Fitting a nanobody to a DUF1659 protein

How does a binder cover a greasy patch of protein without offending the charges around it? That is the problem posed by this site on a DUF1659 domain-containing protein from Bacillota, where leucine, valine, isoleucine, methionine and phenylalanine lie among lysines and acidic residues. Nonpolar side chains benefit from being shielded from water, while charged ones need either water or a suitable partner.

The target sequence is: MAIVSTELEGKVTLVLNNGVDGDGNTLTKSKSFSKLKPEATDEDIYSVISGMASLQEKPVVAVRKTEEYDLVDQA

The starting binder, a nanobody of 117 residues, is: QVQLVESGGGLVQPGGSLRLSCAASRSSLSYSPYGWYRQAPGKERESVASHLDDDLIMYADSVKGRFTISRDNAKNTVYLQMNSLKPEDTAVYYCTTASLRRGRQSWGQGTQVTVSS

Each chain is numbered sequentially, not by an antibody scheme, and the nanobody's three binding loops are called CDR1, CDR2 and CDR3. However believable they look, all the structures and binding outcomes here are computed, and none is measured. Each variant is built from and compared with the best design so far, called the working design.

Binder L100, in CDR3, rests against target V12, F33, L36, V48 and I49. Would L100→F be worth keeping? No, predicted binding declines. The variant has no reliably modelled pose, so its new contacts are unknown. A rigid aromatic ring may fit this nonpolar cluster less well than a smaller aliphatic side chain.

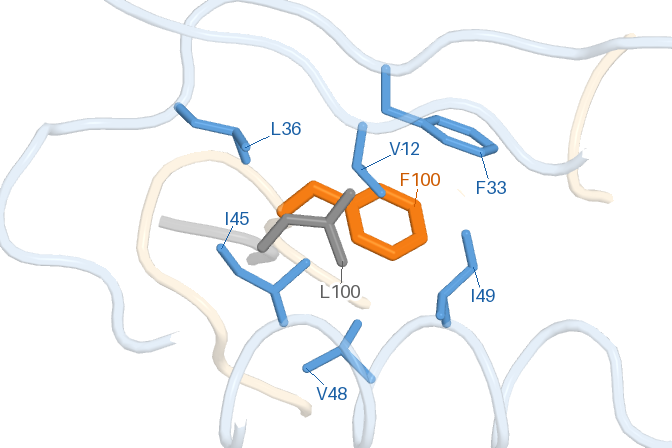
The binder's L100→F mutation, with the old side chain in gray, the new one in orange, and target V12, F33, L36, I45, V48 and I49 in blue. In every panel, a dashed line is a polar contact in that particular model; the description keeps to bonds found in a majority of the models.

Further along CDR3, R104 only grazes target V48. Would the nanobody bind better or worse after R104→L? Worse, according to the prediction. Leucine makes the same marginal contact, and binder D55 loses its backbone hydrogen bond to target K29. The added nonpolar surface seems to find nothing useful to cover.

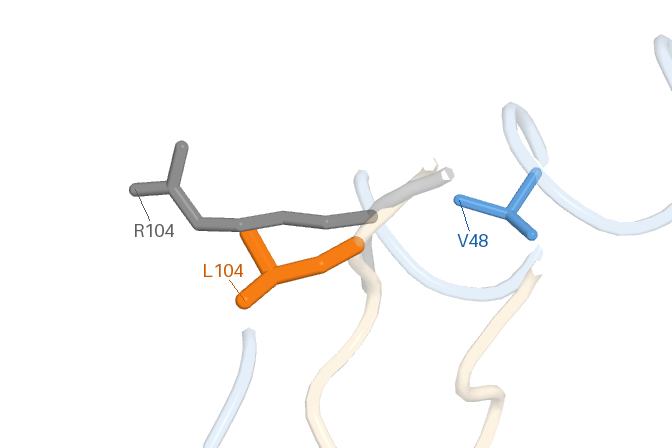
R104→L in the binder, beside target V48.

Binder T96, at the start of CDR3, touches target M52. What is the net effect of T96→I? A predicted loss in binding. The variant cannot be placed with confidence, so no contacts explain the result, though there may be too little room for a larger side chain.

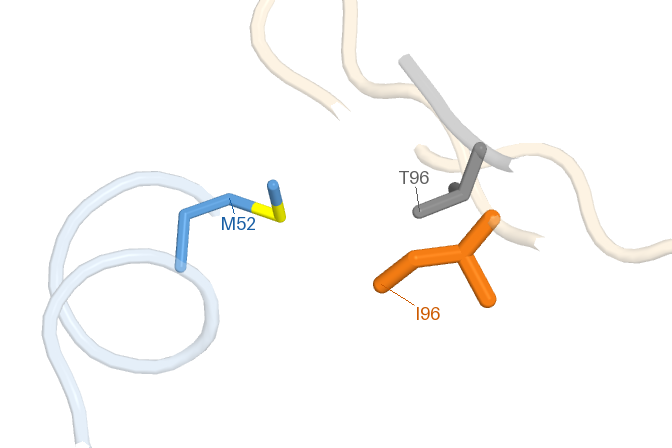
T96→I in the binder, beside target M52.

Binder Q105, also in CDR3, leans on the same target methionine. Is Q105→E expected to increase affinity? No, a large decrease is expected, and no dependable pose emerges. Glutamate has nearly the shape of glutamine, which points to the new negative charge as the likely problem.

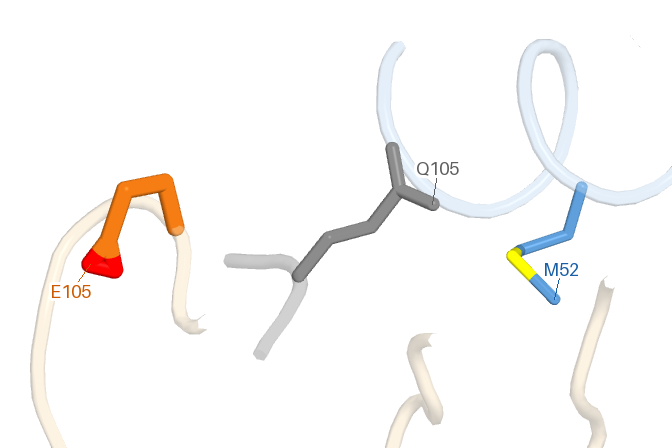
Q105→E near target M52, with the variant laid onto the working design's pose.

In CDR2, binder L56 lies against target L16 and K29. Is L56→E likely to strengthen binding? No, it is predicted to weaken it greatly, and the binder's placement becomes uncertain. An acid beside a lysine can look attractive, but much of a lysine is hydrocarbon. Leucine probably suits that stalk and the neighboring target leucine better than a carboxylate does.

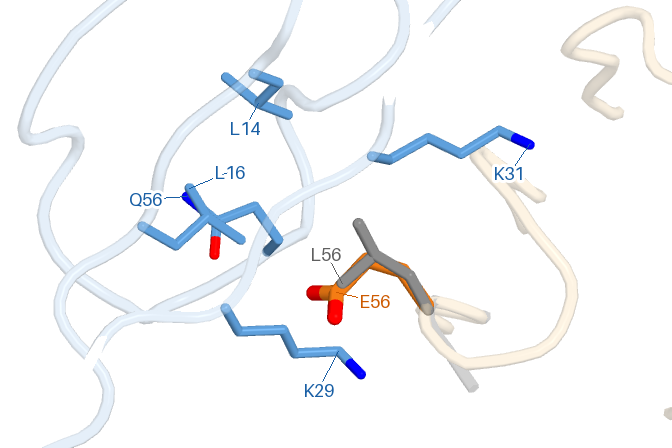
L56→E overlaid on the working design's pose, among target L14, L16, K29, K31 and Q56.

Also in CDR2, D53 forms a salt bridge with target K31, while Y59 just brushes target L55. Does the D53→W + Y59→D variant gain or lose affinity? It loses a great deal of predicted affinity and has no trustworthy pose. Tryptophan cannot make that salt bridge, and aspartate replaces an aromatic ring with a charge. Either mutation, or both, could be responsible.

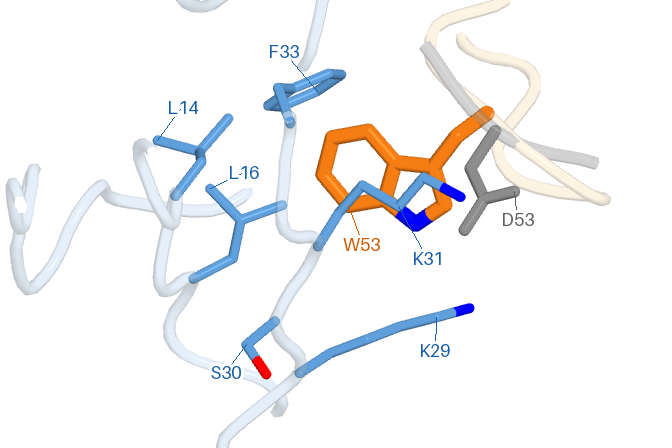
The binder's D53→W mutation, with nearby target residues including K29, S30, K31 and F33.

The binder's P33, in CDR1, touches the target's F33 and M52. If P33→L were adopted, would it be worth keeping? Not especially, as computed binding barely changes. Leucine touches the same pair. Elsewhere, binder R101 gains a hydrogen bond to the backbone of target K35 but nears the like charge of K37, while binder L56 and L100 lose some packing. These shifts may cancel out. The starting sequence remains the working design.

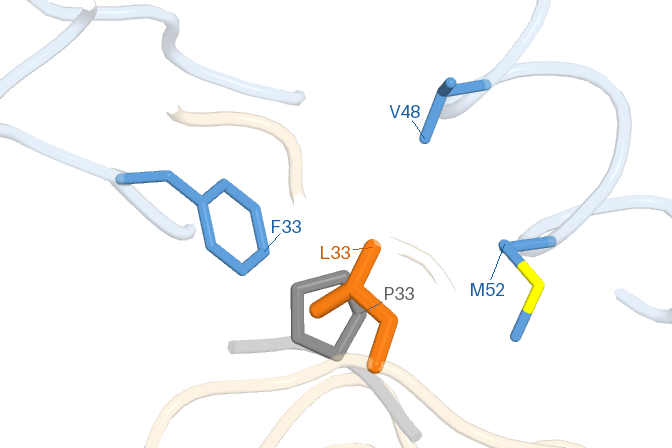
P33→L in the binder, facing target F33, V48 and M52.

Binder L52, in CDR2, sits against target M52 and A53. Binder R101, in CDR3, touches target K37, forms a salt bridge with E39, and makes backbone hydrogen bonds with E39 and A40. Would binding be better or worse after L52→K + R101→S? Far worse, the prediction says, with no clear placement on the target. The pair puts a charge against nonpolar surface and removes a salt bridge partner, and those possible costs cannot be separated.

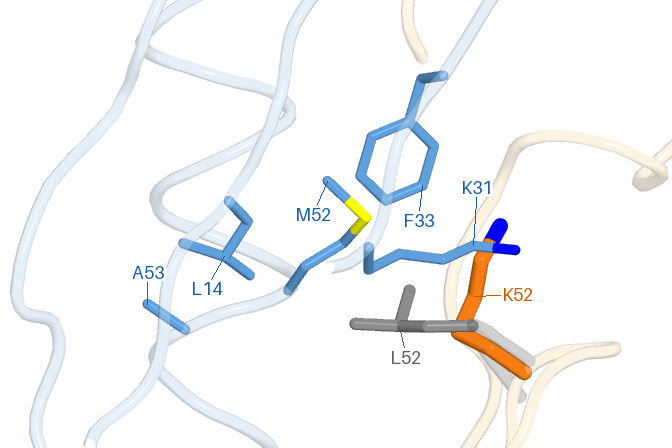
The binder's L52→K mutation, with target L14, K31, F33, M52 and A53.

Within CDR2, L52 covers target M52 and A53, and M58 meets target L55 and Q56. What is the net effect of L52→F + M58→L? A predicted gain in binding, and this variant becomes the working design. Binder F52 keeps the old partners and also reaches target L14 and F33. Binder L58 now touches target L16, A53, L55 and K58. CDR3 gives up some packing, as T96 and A98 leave target M52 and L100 leaves target V48. Broader nonpolar coverage by CDR2 plausibly outweighs those losses, though neither mutation can be credited alone.

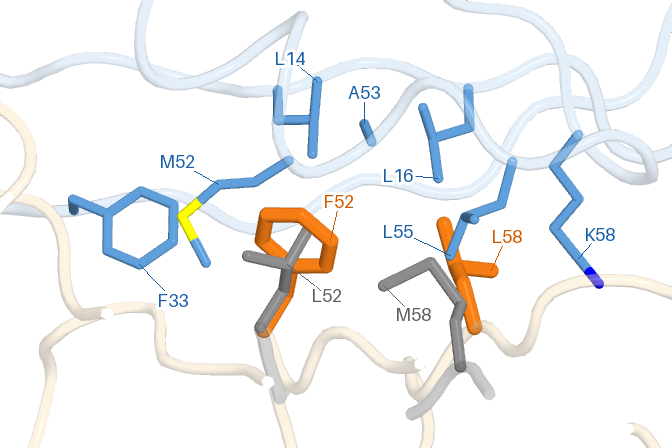
L52→F + M58→L in the binder, with target L14, L16, F33, M52, A53, L55 and K58.

Binder L56 still contacts target L16 and K29, while G103, in CDR3, skims target A40, D44, I45 and V48. Is L56→P + G103→D expected to raise affinity? No, a steep drop is expected, and the pose is unresolved. Proline restricts the backbone, while aspartate removes glycine's flexibility and could bring an acid near target D44. Either loop might suffer.

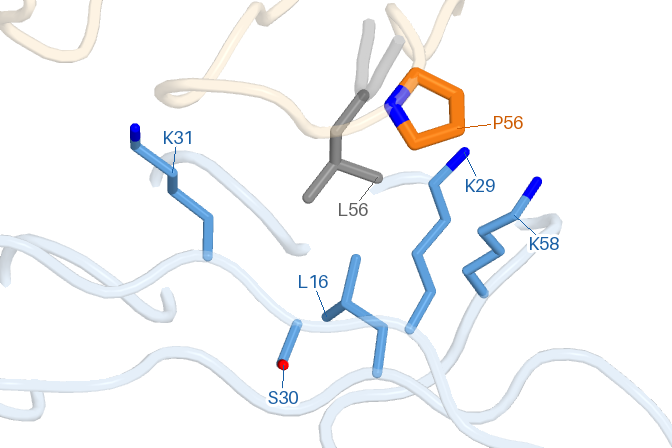
L56→P laid onto the working design's pose, near target L16, K29, S30, K31 and K58.

Binder G35, in CDR1, hardly reaches target M52, whereas L100 nestles against target V12, F33, L36 and I49. Is G35→N + L100→P likely to strengthen binding? No, modelled binding is much weaker, with no reliable pose to inspect. Proline may distort CDR3 and cover less of the nonpolar cluster, and asparagine may crowd a spot that had no side chain.

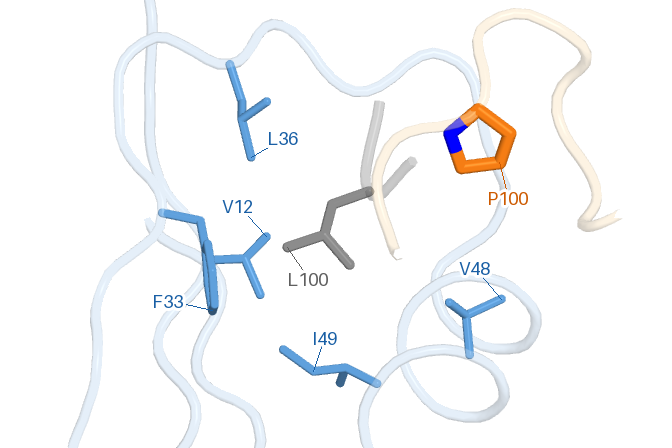
L100→P overlaid on the working design's pose, with target V12, F33, L36, V48 and I49.

In the current working design, Q105 still rests on target M52. Does Q105→E gain or lose affinity now that CDR2 has changed? It loses predicted affinity, though less severely than before. This time there is a pose to read, and the glutamate makes no lasting contact with the target. Binder S50 gains packing against target M52, but binder K64 loses its salt bridge to target E57, and binder L100 slips away from target V12 and L36. Both results suggest that a negative charge is poorly tolerated at this position.

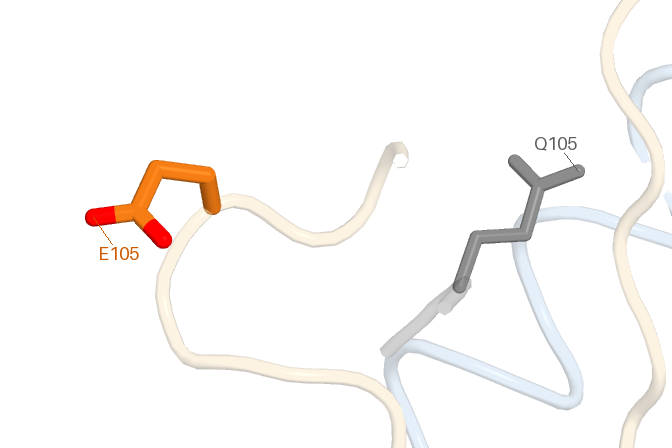
Q105→E, with the previous binder laid onto the new pose and no target residue close enough to draw.

Back in CDR2, L56 lies across target L16 and K29. Would L56→Y be worth adopting? No, predicted binding falls sharply, and the variant cannot be positioned reliably. With both a charged and an aromatic replacement faring badly on their own, this spot appears to favor leucine's size and shape as well as its nonpolar character.

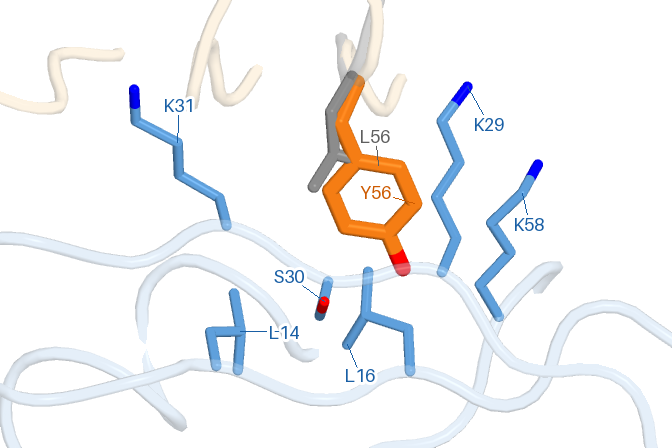
L56→Y laid onto the working design's pose, among target residues including L14, L16, K29 and K31.

In CDR1, the binder's P33 still meets the target's F33 and M52. Would the nanobody bind better or worse after P33→E? Better, by the prediction, and the mutation joins the working design. The glutamate touches only target M52. That methionine also gains packing from binder S50 and a hydrogen bond to its backbone from binder Y37, while binder L56 reaches target K31. In exchange, binder L100 loses target L36, and binder R101 loses its packing and backbone hydrogen bond with target E39. The new acid forms no salt bridge with the target, so its own contacts do not explain the gain. The binder may settle differently, but removing proline is unlikely to be the whole story, since leucine here was neutral in the starting design.

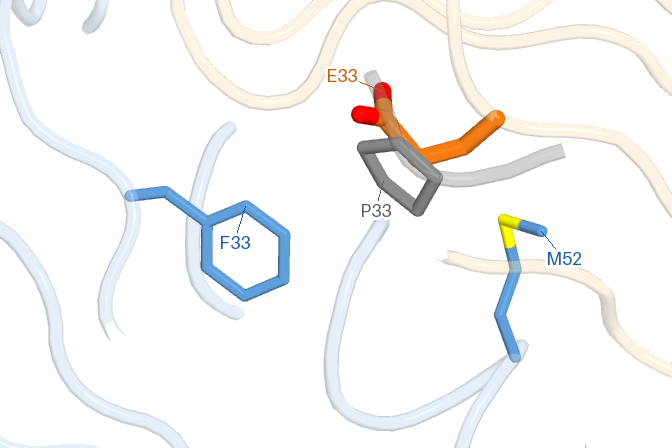
P33→E in the binder, facing target F33 and M52.

Binder R102, in CDR3, makes a salt bridge with target E39 but also lies against the positively charged target K37. What is the net effect of R102→Y? Essentially none on predicted binding, so arginine stays. Tyrosine keeps the contact with target K37, and binder Q105 picks up target V48. Giving up an attraction and a repulsion together may leave the balance unchanged.

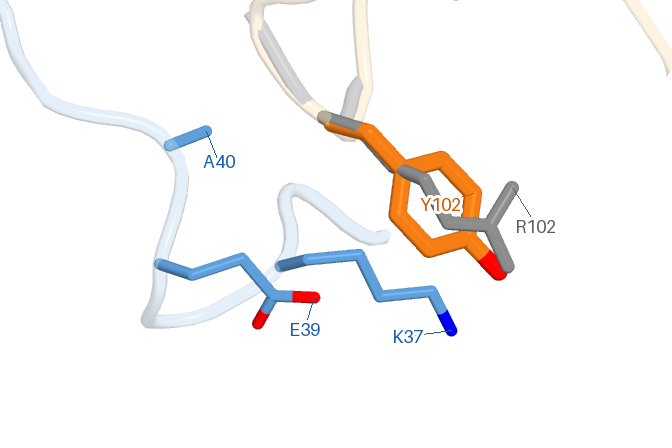
R102→Y in the binder, with target K37, E39 and A40.

Binder L100 now contacts target F33 and I49. Is L100→I expected to increase affinity? Yes, an increase is expected, and the mutation is kept. Isoleucine touches the same two residues, while binder E33 gains contact with target F33 and binder Q105 with target V48. Isoleucine is the same size as leucine but branches closer to the backbone, which may seat the loop better without the bulk of phenylalanine.

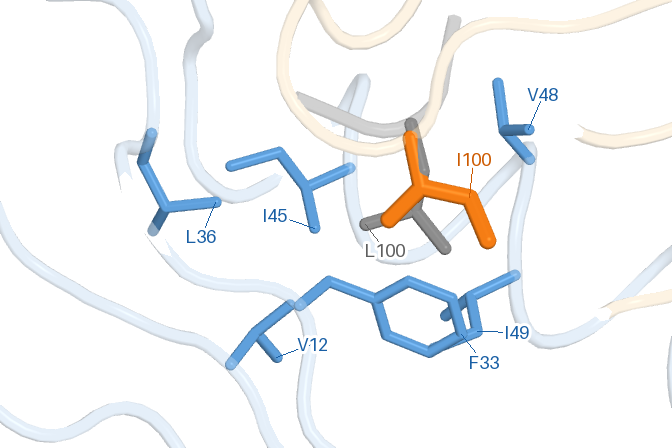
L100→I in the binder, with target V12, F33, L36, I45, V48 and I49.

The best design overall carries P33→E + L52→F + M58→L + L100→I. It is predicted to bind far better than the starting nanobody, with moderate confidence in the modelled interface.

Its sequence is: QVQLVESGGGLVQPGGSLRLSCAASRSSLSYSEYGWYRQAPGKERESVASHFDDDLILYADSVKGRFTISRDNAKNTVYLQMNSLKPEDTAVYYCTTASIRRGRQSWGQGTQVTVSS

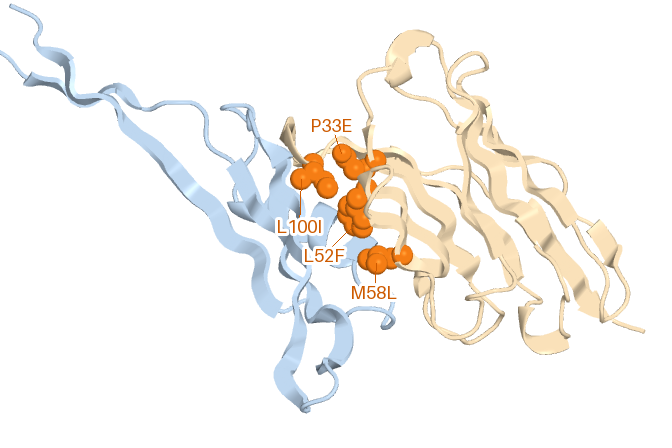
The whole final complex, with the target in pale blue, the binder in pale orange, and side chains that differ from the start as orange spheres.

For this target, the predictions favor a closely fitted nonpolar center. CDR2 supplies much of it, with phenylalanine at binder position 52 spanning target L14, F33, M52 and A53, and leucines at 56 and 58 sharing target L16. The evidence for F52 and L58 applies to them as a pair. In CDR3, position 100 does best with isoleucine against target F33 and I49, and position 105 prefers neutral glutamine to glutamate. In CDR1, glutamate is favored at 33, for reasons that remain unclear.

Polar contacts complete the modelled rim. Binder D53 and K64 form salt bridges with target K31 and E57, respectively, and binder S50, D55, Y59 and R101 make hydrogen bonds involving backbone atoms. Position 102 accepts either arginine or tyrosine. The predictions argue against acids at binder positions 56 and 105, aromatic rings at 56 and 100, and the greasier replacements tried at 96 and 104. Prolines at 56 and 100 are suspect too, although each appears only alongside another mutation.